Target, an LTXXQ motif family protein from Flavobacteriaceae: MKKLVPILLLLISLNLTAQHKNRDRVKALKVAFITEKLDLSEKEAQAFWPIYNAFESKRANIKYNELRGIKKEIDEKIETMTNAEASKLITRINNAENEMHELKMEFSKKILEILPPKKVILLKTAEDDFKRKMFEEFKKLKRERN

Starting antibody Fv: VH: QVQLQESGPGLVKPSETLSLTCTVSGFFLIGTSWHWVRQAPGKGLEWLGVIVVGGSPLYNTPFTSRLTISVDTSKNQFSLKLSSVTAADTAVYYCARVLKGYFAHWGQGTLVTVSS VL: EIVLTQSPDFQSVTPKEKVTITCRASQSISSDLHWYQQKPDQSPKLLIKHASTLQSGIPSRFSGSGSGTDFTLTINSLEAEDAATYYCQQSRLFPYTFGQGTKLEIK

Backbone model:
């Protein structure tokens, strides 16, 4: 009886640790993939990575803390939501989308100051290719579980 | 002209830590990926891991608990540490630069023997 | 993990003949396959990148072909200096993996 609680807490802690290691692994994969595609010079890399990492952190915050939270609230409350509540949610959605657009525009301006436009296009292509590769691996793993 | 040179002890005792350094000349470490590969005597090539300056290292699955790859930009070097070695870790160790997925530049390799 | 299987493991060949080495991937790797030559006591040397692109400085008797899962390295008119072990390597996914090698020997 008394040992079940410590064992359960250990199991929960191990699961949280595994989730952090998976996020770190995905980050490492993405960084390595982009690095190999762009072939950045020393000067380019020193200027690029701080800007890219700041952009990625802000993008993740909008996506996971703002937009995902709004979507979750809609899913939970749509059948009981008043028009006043809906109007506030619409405003929050529009504000989050405007923040994302402005973030992307600011990133584009900053990165064009330090990379040739061809390497900026390569970055967009590398990001798309990485997402596609990860999605195909996810689909493959899902099929193999069935 | 990019050149890579491995250095470190050629003999390591079982249970101890294997430690190697790759010195890079003709190119700076930042902006490309740096890899370690090994080859046991008479065997094939085995990828160990990769590091990018400013990023976290990525290790091959069997080595995640024993392998550390790190960078020293001030010396233009990157390093390998493999803990708790056994005779199975006896191999030639290569450092390498990878470009667009292929190993563009290799060090000459250094043999590390794990023996009492 | 993507497994690469080379064929043959070993081949003894007469000079000036054509040599074909195959590499089969356990899953599609598109054209993310590269070929290396390794002579005794030397580091590997890049021959072919991205399935079919000849590396600068490599003799034109070397060529590569294939995509997806089946890849071929061809040496037209073998020369004595081509005696070596040949490896394929994939870069589709980490961990990067190598084939087991094909040792090529001259009669």
């Amino acid at each position: 009886m008394k040992k079940l609680v410590p064992i359960l807490l250990l199991l929960i802690s191990l699961n949280l640790t595994a989730q952090h290691k998976n996020r770190d692994r995905v980050k490492a994969l993405k960084v390595a993939f982009i690095t190999e595609k762009l072939d950045l010079s020393e000067k380019e890399a020193q200027a690029f990575w701080p800007i890219y990492n700041a952009f990625e952190s802000k993008r993740a915050n909008i996506k996971y803390n703002e937009l995902r939270g709004i979507k979750k609230e809609i899913d939970e409350k749509i059948e009981t939501m008043t028009n006043a509540e809906a109007s506030k949610l619409i405003t929050r959605i529009n504000n989050a989308e405007n923040e994302m657009h402005e973030l992307k525009m600011e990133f584009s301006k900053k990165i064009l100051e330090i990379l040739p436009p061809k390497k900026v296009i390569l970055l967009k292509t590398a990001e798309d290719d990485f997402k596609r590769k990860m999605f195909e691996e996810f689909k493959k793993l899902k099929r193999e579980r069935n | 002209q990019v050149q890579l040179q491995e250095s470190g002890p050629g003999l390591v005792k079982p249970s101890e830590t294997l430690s190697l350094t790759c010195t890079v000349s003709g190119f700076f470490l930042i902006g490309t990926s740096w890899h370690w590969v090994r080859q046991a005597p008479g065997k094939g090539l085995e990828w160990l891991g990769v590091i990018v300056v400013g990023g976290s290292p990525l290790y091959n699955t069997p080595f995640t608990s024993r392998l550390t790859i790190s960078v020293d930009t001030s010396k233009n070097q990157f390093s390998l540490k493999l803990s708790s070695v056994t005779a199975a870790d006896t191999a030639v160790y290569y450092c390498a630069r990878v470009l667009k997925g292929y190993f563009a530049h290799w060090g000459q390799g250094t043999l590390v023997t794990v023996s009492s | 993990e993507i497994v690469l299987t080379q064929s043959p493991d070993f081949q003894s060949v007469t000079p000036k003949e054509k040599v074909t080495i195959t590499c089969r991937a356990s899953q599609s790797i598109s054209s993310d396959l590269h070929w290396y030559q390794q002579k005794p006591d030397q580091s590997p040397k890049l021959l072919i990148k991205h399935a079919s692109t000849l590396q600068s400085g490599i003799p034109s008797r070397f060529s590569g072909s294939g995509s997806g899962t089946d890849f071929t390295l061809t040496i037209n008119s073998l020369e004595a200096e081509d005696a070596a072990t040949y490896y394929c390597q994939q870069s589709r996914l980490f961990p990067y993996t190598f084939g087991q090698g094909t040792k090529l020997e001259i009669k």

The site is mostly helical. It spans target R25 to Q46, including a short loop at D39 to S41, and takes in a helical stretch around target K133. In the starting design, VH S33, VH H35 and VL Y96 hydrogen-bond to target E36, and VH R97 forms a salt bridge with target D39. Binder residues are marked VH or VL and numbered sequentially along each chain. All structures and binding outcomes here come from computation, not measurement.

Trial 1. In CDR-H1, VH F28 rests against target E42, and VH I30 against target E42, A45 and Q46. What does VH F28S+I30L do?

Prediction: Predicted affinity increases, and this variant becomes the parent, the design on which further edits are made. VH S28 still meets target E42, while VH L30 meets target E42 and Q46. A small polar residue may suit the glutamate better than an aromatic ring, but neither edit is tested alone.

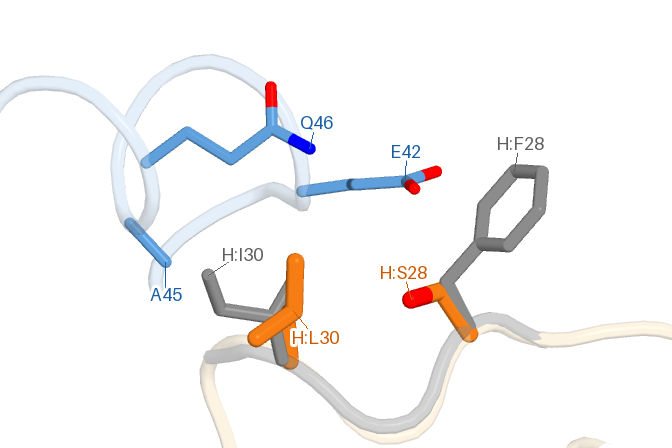
VH F28S+I30L near target E42, A45 and Q46, with old side chains gray, new ones orange and target residues blue. Throughout, dashed lines are the polar contacts of just the one model drawn; some don't hold up in repeat predictions, and the text doesn't count them.

Trial 2. In CDR-H2, VH V52 lies against target V31, A32 and T35, and VH S56 grazes target A28. How does VH V52W+S56T fare?

Prediction: There is a large decrease in predicted affinity, so the parent stays. The variant cannot be placed reliably on the target. Tryptophan may be too bulky where valine fits against the helix, though the threonine could contribute.

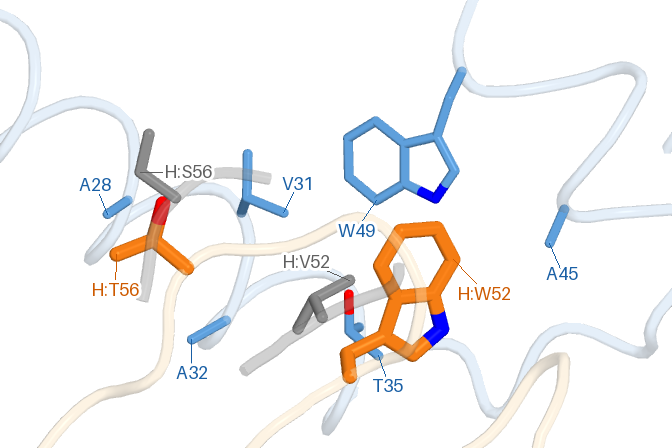
VH V52W+S56T with target A28, V31, A32 and T35.

Trial 3. VH T32, in CDR-H1, only brushes target T35 and D39. What follows from VH T32K?

Prediction: Predicted affinity increases greatly, and the edit is carried forward. VH K32 forms a salt bridge with target D39 and a hydrogen bond to the backbone of target L40. Elsewhere, VL R92 gains a salt bridge with target E136. Lysine probably supplies the reach and positive charge to engage this acidic loop.

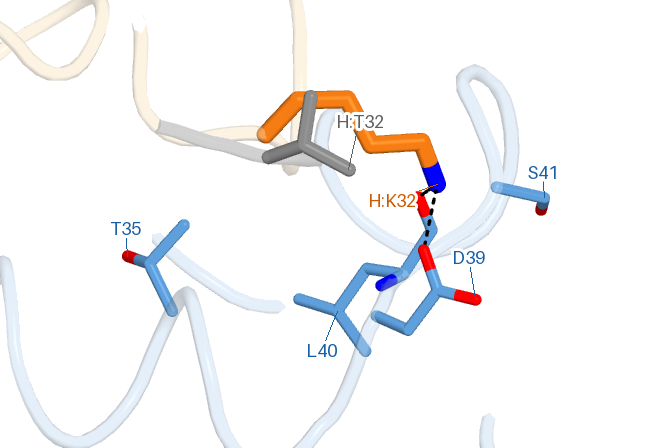
VH T32K beside target T35, D39, L40 and S41.

Trial 4. VH K32 bonds to target D39 and L40, while VL F94 in CDR-L3 leans on target L29 and A32. What about VH K32V + VL F94Y?

Prediction: The pair sharply decreases predicted affinity and is dropped, with no dependable model of the complex. Valine cannot make the lysine's polar bonds, and tyrosine brings a hydroxyl to a nonpolar patch. Either could be costly.

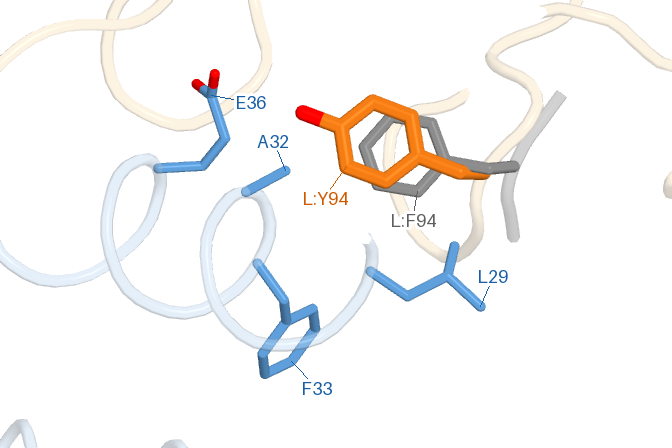
VL F94Y with target L29, A32, F33 and E36.

Trial 5. VH K32 engages the target D39 loop, VH V52 touches target V31, A32 and T35, and VL F94 covers target L29 and A32. How does VH K32L + VH V52I + VL F94K compare?

Prediction: Predicted affinity decreases steeply, leaving the parent in place. How this variant would sit is uncertain. Losing the salt bridge and putting a charge against hydrophobic residues are both plausible causes, and the isoleucine's effect cannot be separated.

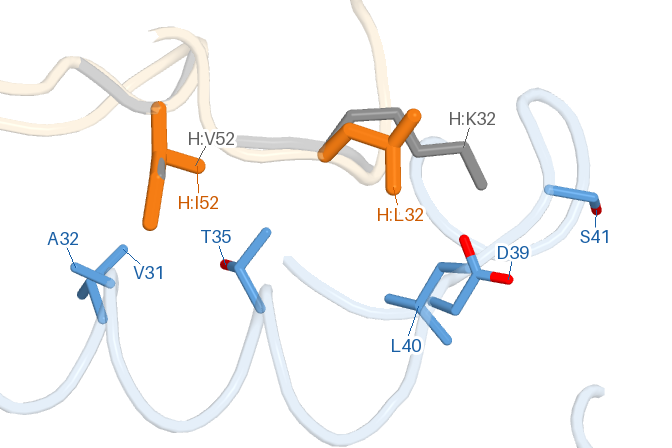
VH K32L+V52I, overlaid on the parent's pose, near target V31, A32, T35, D39 and L40.

Trial 6. Target D39 pairs with VH K32 and also touches VH L99 in CDR-H3. What happens with VH K32L+L99S?

Prediction: A large decrease in predicted affinity rules the pair out. VH S99 hydrogen-bonds to target D39 and VH K100 now touches it, but VH L32 hardly reaches the target, and VH R97 also loses its salt bridge. A neutral hydrogen bond seems a poor substitute for charge pairing here.

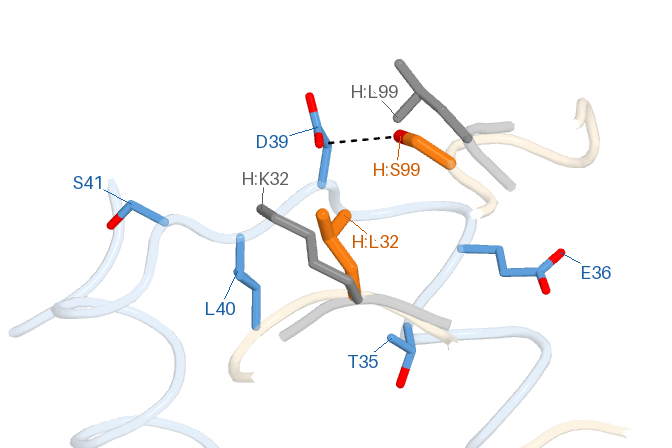
VH K32L+L99S around target T35, E36, D39 and L40.

Trial 7. VH S28 sits against target E42. What is the effect of VH S28N?

Prediction: Predicted affinity is essentially unchanged, and the parent keeps serine. VH N28 holds the contact and adds a hydrogen bond to target E42, which may do little more than replace a bond to water.

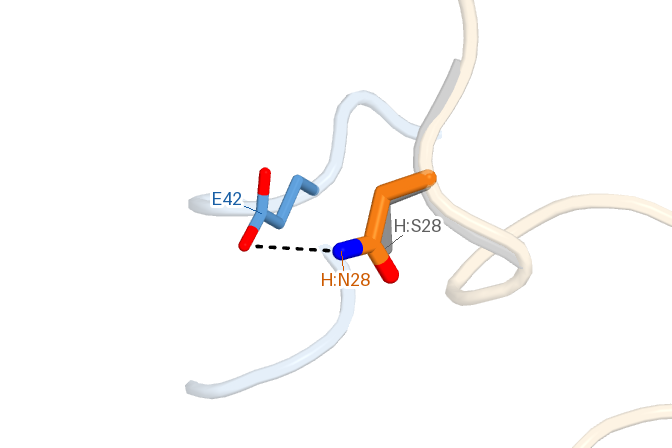
VH S28N next to target E42.

Trial 8. VH G31 in CDR-H1 shares a backbone hydrogen bond with target L40, and VL Y96 in CDR-L3 touches and hydrogen-bonds to target E36. What comes of VH G31F + VL Y96H?

Prediction: Predicted affinity decreases, and neither edit is kept. VL H96 preserves the contacts with target E36, and VH F31 lies against target E42, A45, Q46 and W49. The binder shifts: VL R92 pairs with target D129 and VL F94 reaches target F33 and E36, while VH S28 and VH L30 lose their contacts. The gains may not repay those losses and the missing backbone bond.

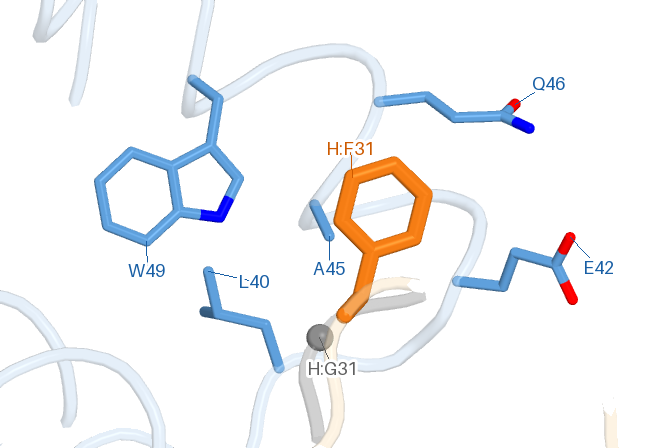
VH G31F among target L40, E42, A45, Q46 and W49.

Trial 9. VH G31 bonds to the target L40 backbone, and VH V52 meets target V31, A32 and T35. VL R92 in CDR-L3 pairs with target E136 and contacts the like-charged target K133. How does VH G31Q + VH V52L + VL R92Y do?

Prediction: The parent stays, as predicted affinity decreases greatly. No trustworthy pose is available to show why. Crowding at the VH positions and loss of the VL salt bridge are possibilities.

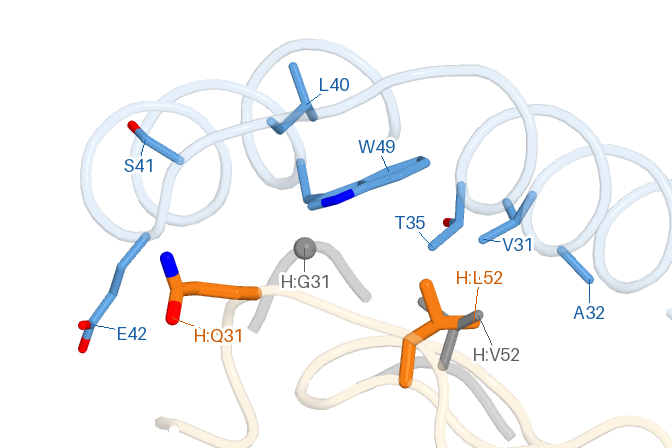
VH G31Q+V52L near target V31, A32, T35 and L40.

Trial 10. VH K100 in CDR-H3 hydrogen-bonds to target E36, backbone to backbone. What does VH K100Q do?

Prediction: Predicted affinity holds about level, and lysine is retained. VH Q100 makes the same bond, probably because that bond does not involve the side chain.

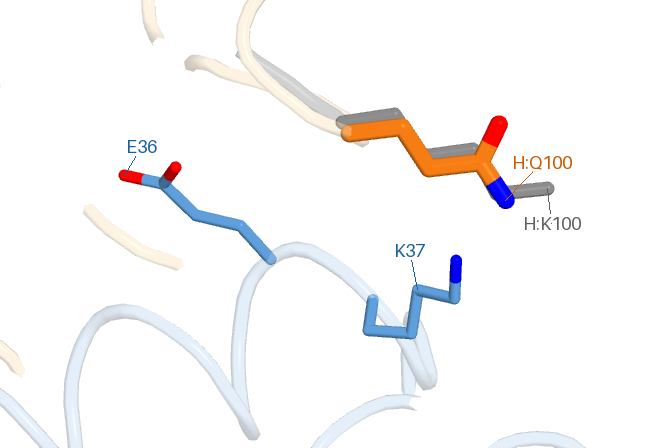
VH K100Q beside target E36 and K37.

Trial 11. VH K32 links to target D39 and the target L40 backbone. How does VH K32R compare?

Prediction: Arginine decreases predicted affinity and is not adopted. VH R32 keeps both interactions, but neighboring VH G31 loses its backbone bond to target L40. The larger charged group may disturb the loop's fit, suggesting that shape matters along with charge.

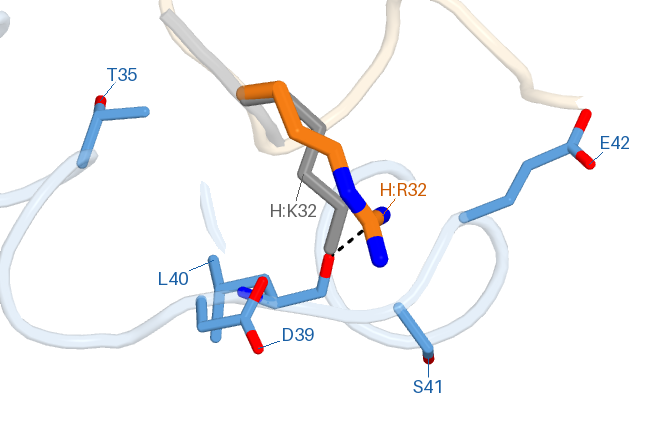
VH K32R with target T35, D39, L40, S41 and E42.

Trial 12. VH K32 engages target D39 and L40, and VH L58 in CDR-H2 touches target L29. What results from VH K32L+L58I?

Prediction: Predicted affinity decreases by a wide margin, and the parent stands. The pose is too uncertain to read. Loss of the lysine is the likelier cause, since every variant replacing it with a nonpolar residue fares much worse, although each carries other edits.

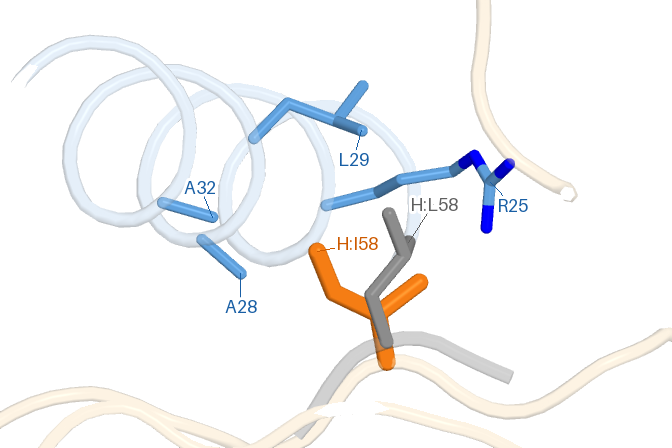
VH L58I near target R25, A28, L29 and A32.

Trial 13. VH L30 contacts target E42 and Q46, VH L58 contacts target L29, and VH G101 in CDR-H3 skims target E36. What about VH L30I+L58I+G101Y?

Prediction: An increase in predicted affinity makes this the parent. VH Y101 lies across target F33, E36 and K37 and hydrogen-bonds to the target F33 backbone, while VH K100 gains a bond to the target K37 backbone. VH I58 touches target A28 and L29, and VH I30 keeps only target E42. Tyrosine plausibly fills space that glycine leaves open, but the gain belongs to the edits jointly.

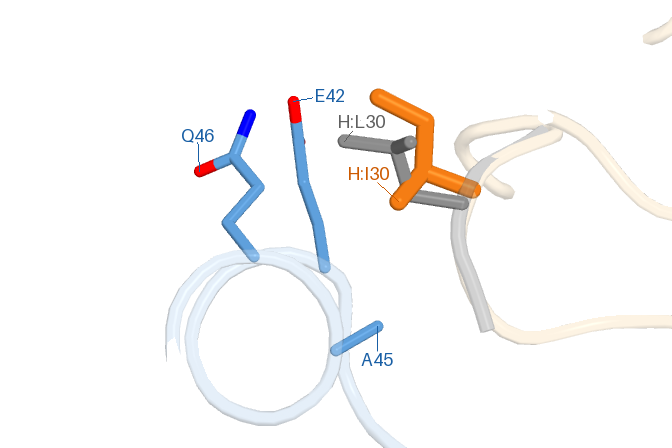
VH L30I with target E42, A45 and Q46.

Trial 14. VL S91 in CDR-L3 makes only glancing contact with target K133. What follows from VL S91D?

Prediction: Predicted affinity decreases, so serine stays. VL D91 forms no salt bridge with target K133, and VL L93 loses its contact with that lysine. The aspartate may pay for shedding water without gaining a partner.

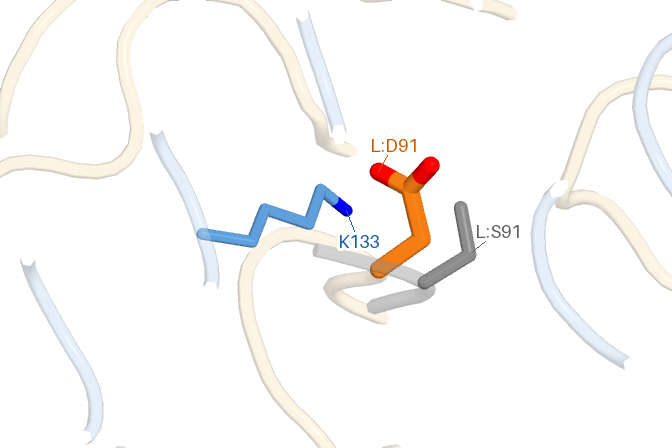
VL S91D beside target K133.

The best design is that of trial 13, which differs from the start by VH F28S+T32K+L58I+G101Y. Its predicted affinity is far higher than the start's, and its interface is modelled with moderate confidence.

Final sequence: VH: QVQLQESGPGLVKPSETLSLTCTVSGFSLIGKSWHWVRQAPGKGLEWLGVIVVGGSPIYNTPFTSRLTISVDTSKNQFSLKLSSVTAADTAVYYCARVLKYYFAHWGQGTLVTVSS VL: EIVLTQSPDFQSVTPKEKVTITCRASQSISSDLHWYQQKPDQSPKLLIKHASTLQSGIPSRFSGSGSGTDFTLTINSLEAEDAATYYCQQSRLFPYTFGQGTKLEIK

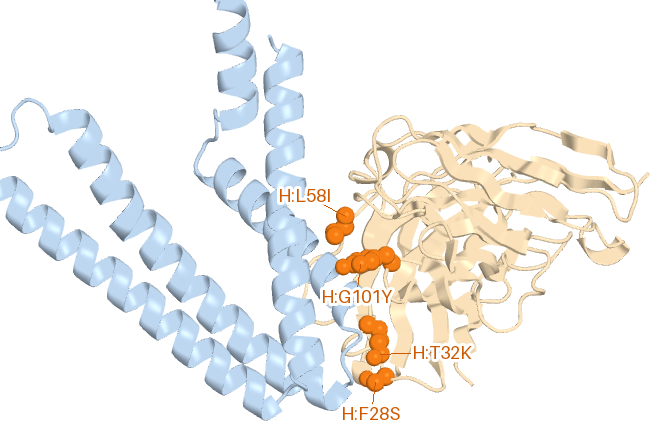
The whole final complex, with the target pale blue, the binder pale orange and side chains that differ from the start as orange spheres.

The predictions favor a binder that meets target D39 with positive charge from VH K32 and VH R97, and surrounds target E36 with hydrogen bonds from VH S33, VH H35 and VL Y96. Lysine at VH 32 has the clearest support, outperforming both threonine and arginine as a single change. Along the target helix from A28 to K37, the favored design places compact hydrophobic residues at VH 52 and VH 58 and aromatic rings at VL 94 and VH 101, while VL R92 pairs with target E136 in the other helical stretch. VH 28 accepts serine or asparagine, and VH 100 tolerates glutamine in the parent where it is tried.

The predictions disfavor aspartate at VL 91. On the less direct evidence of combined edits, they also disfavor nonpolar residues at VH 32, larger side chains at VH 31 or VH 52, and added polarity at VL 94.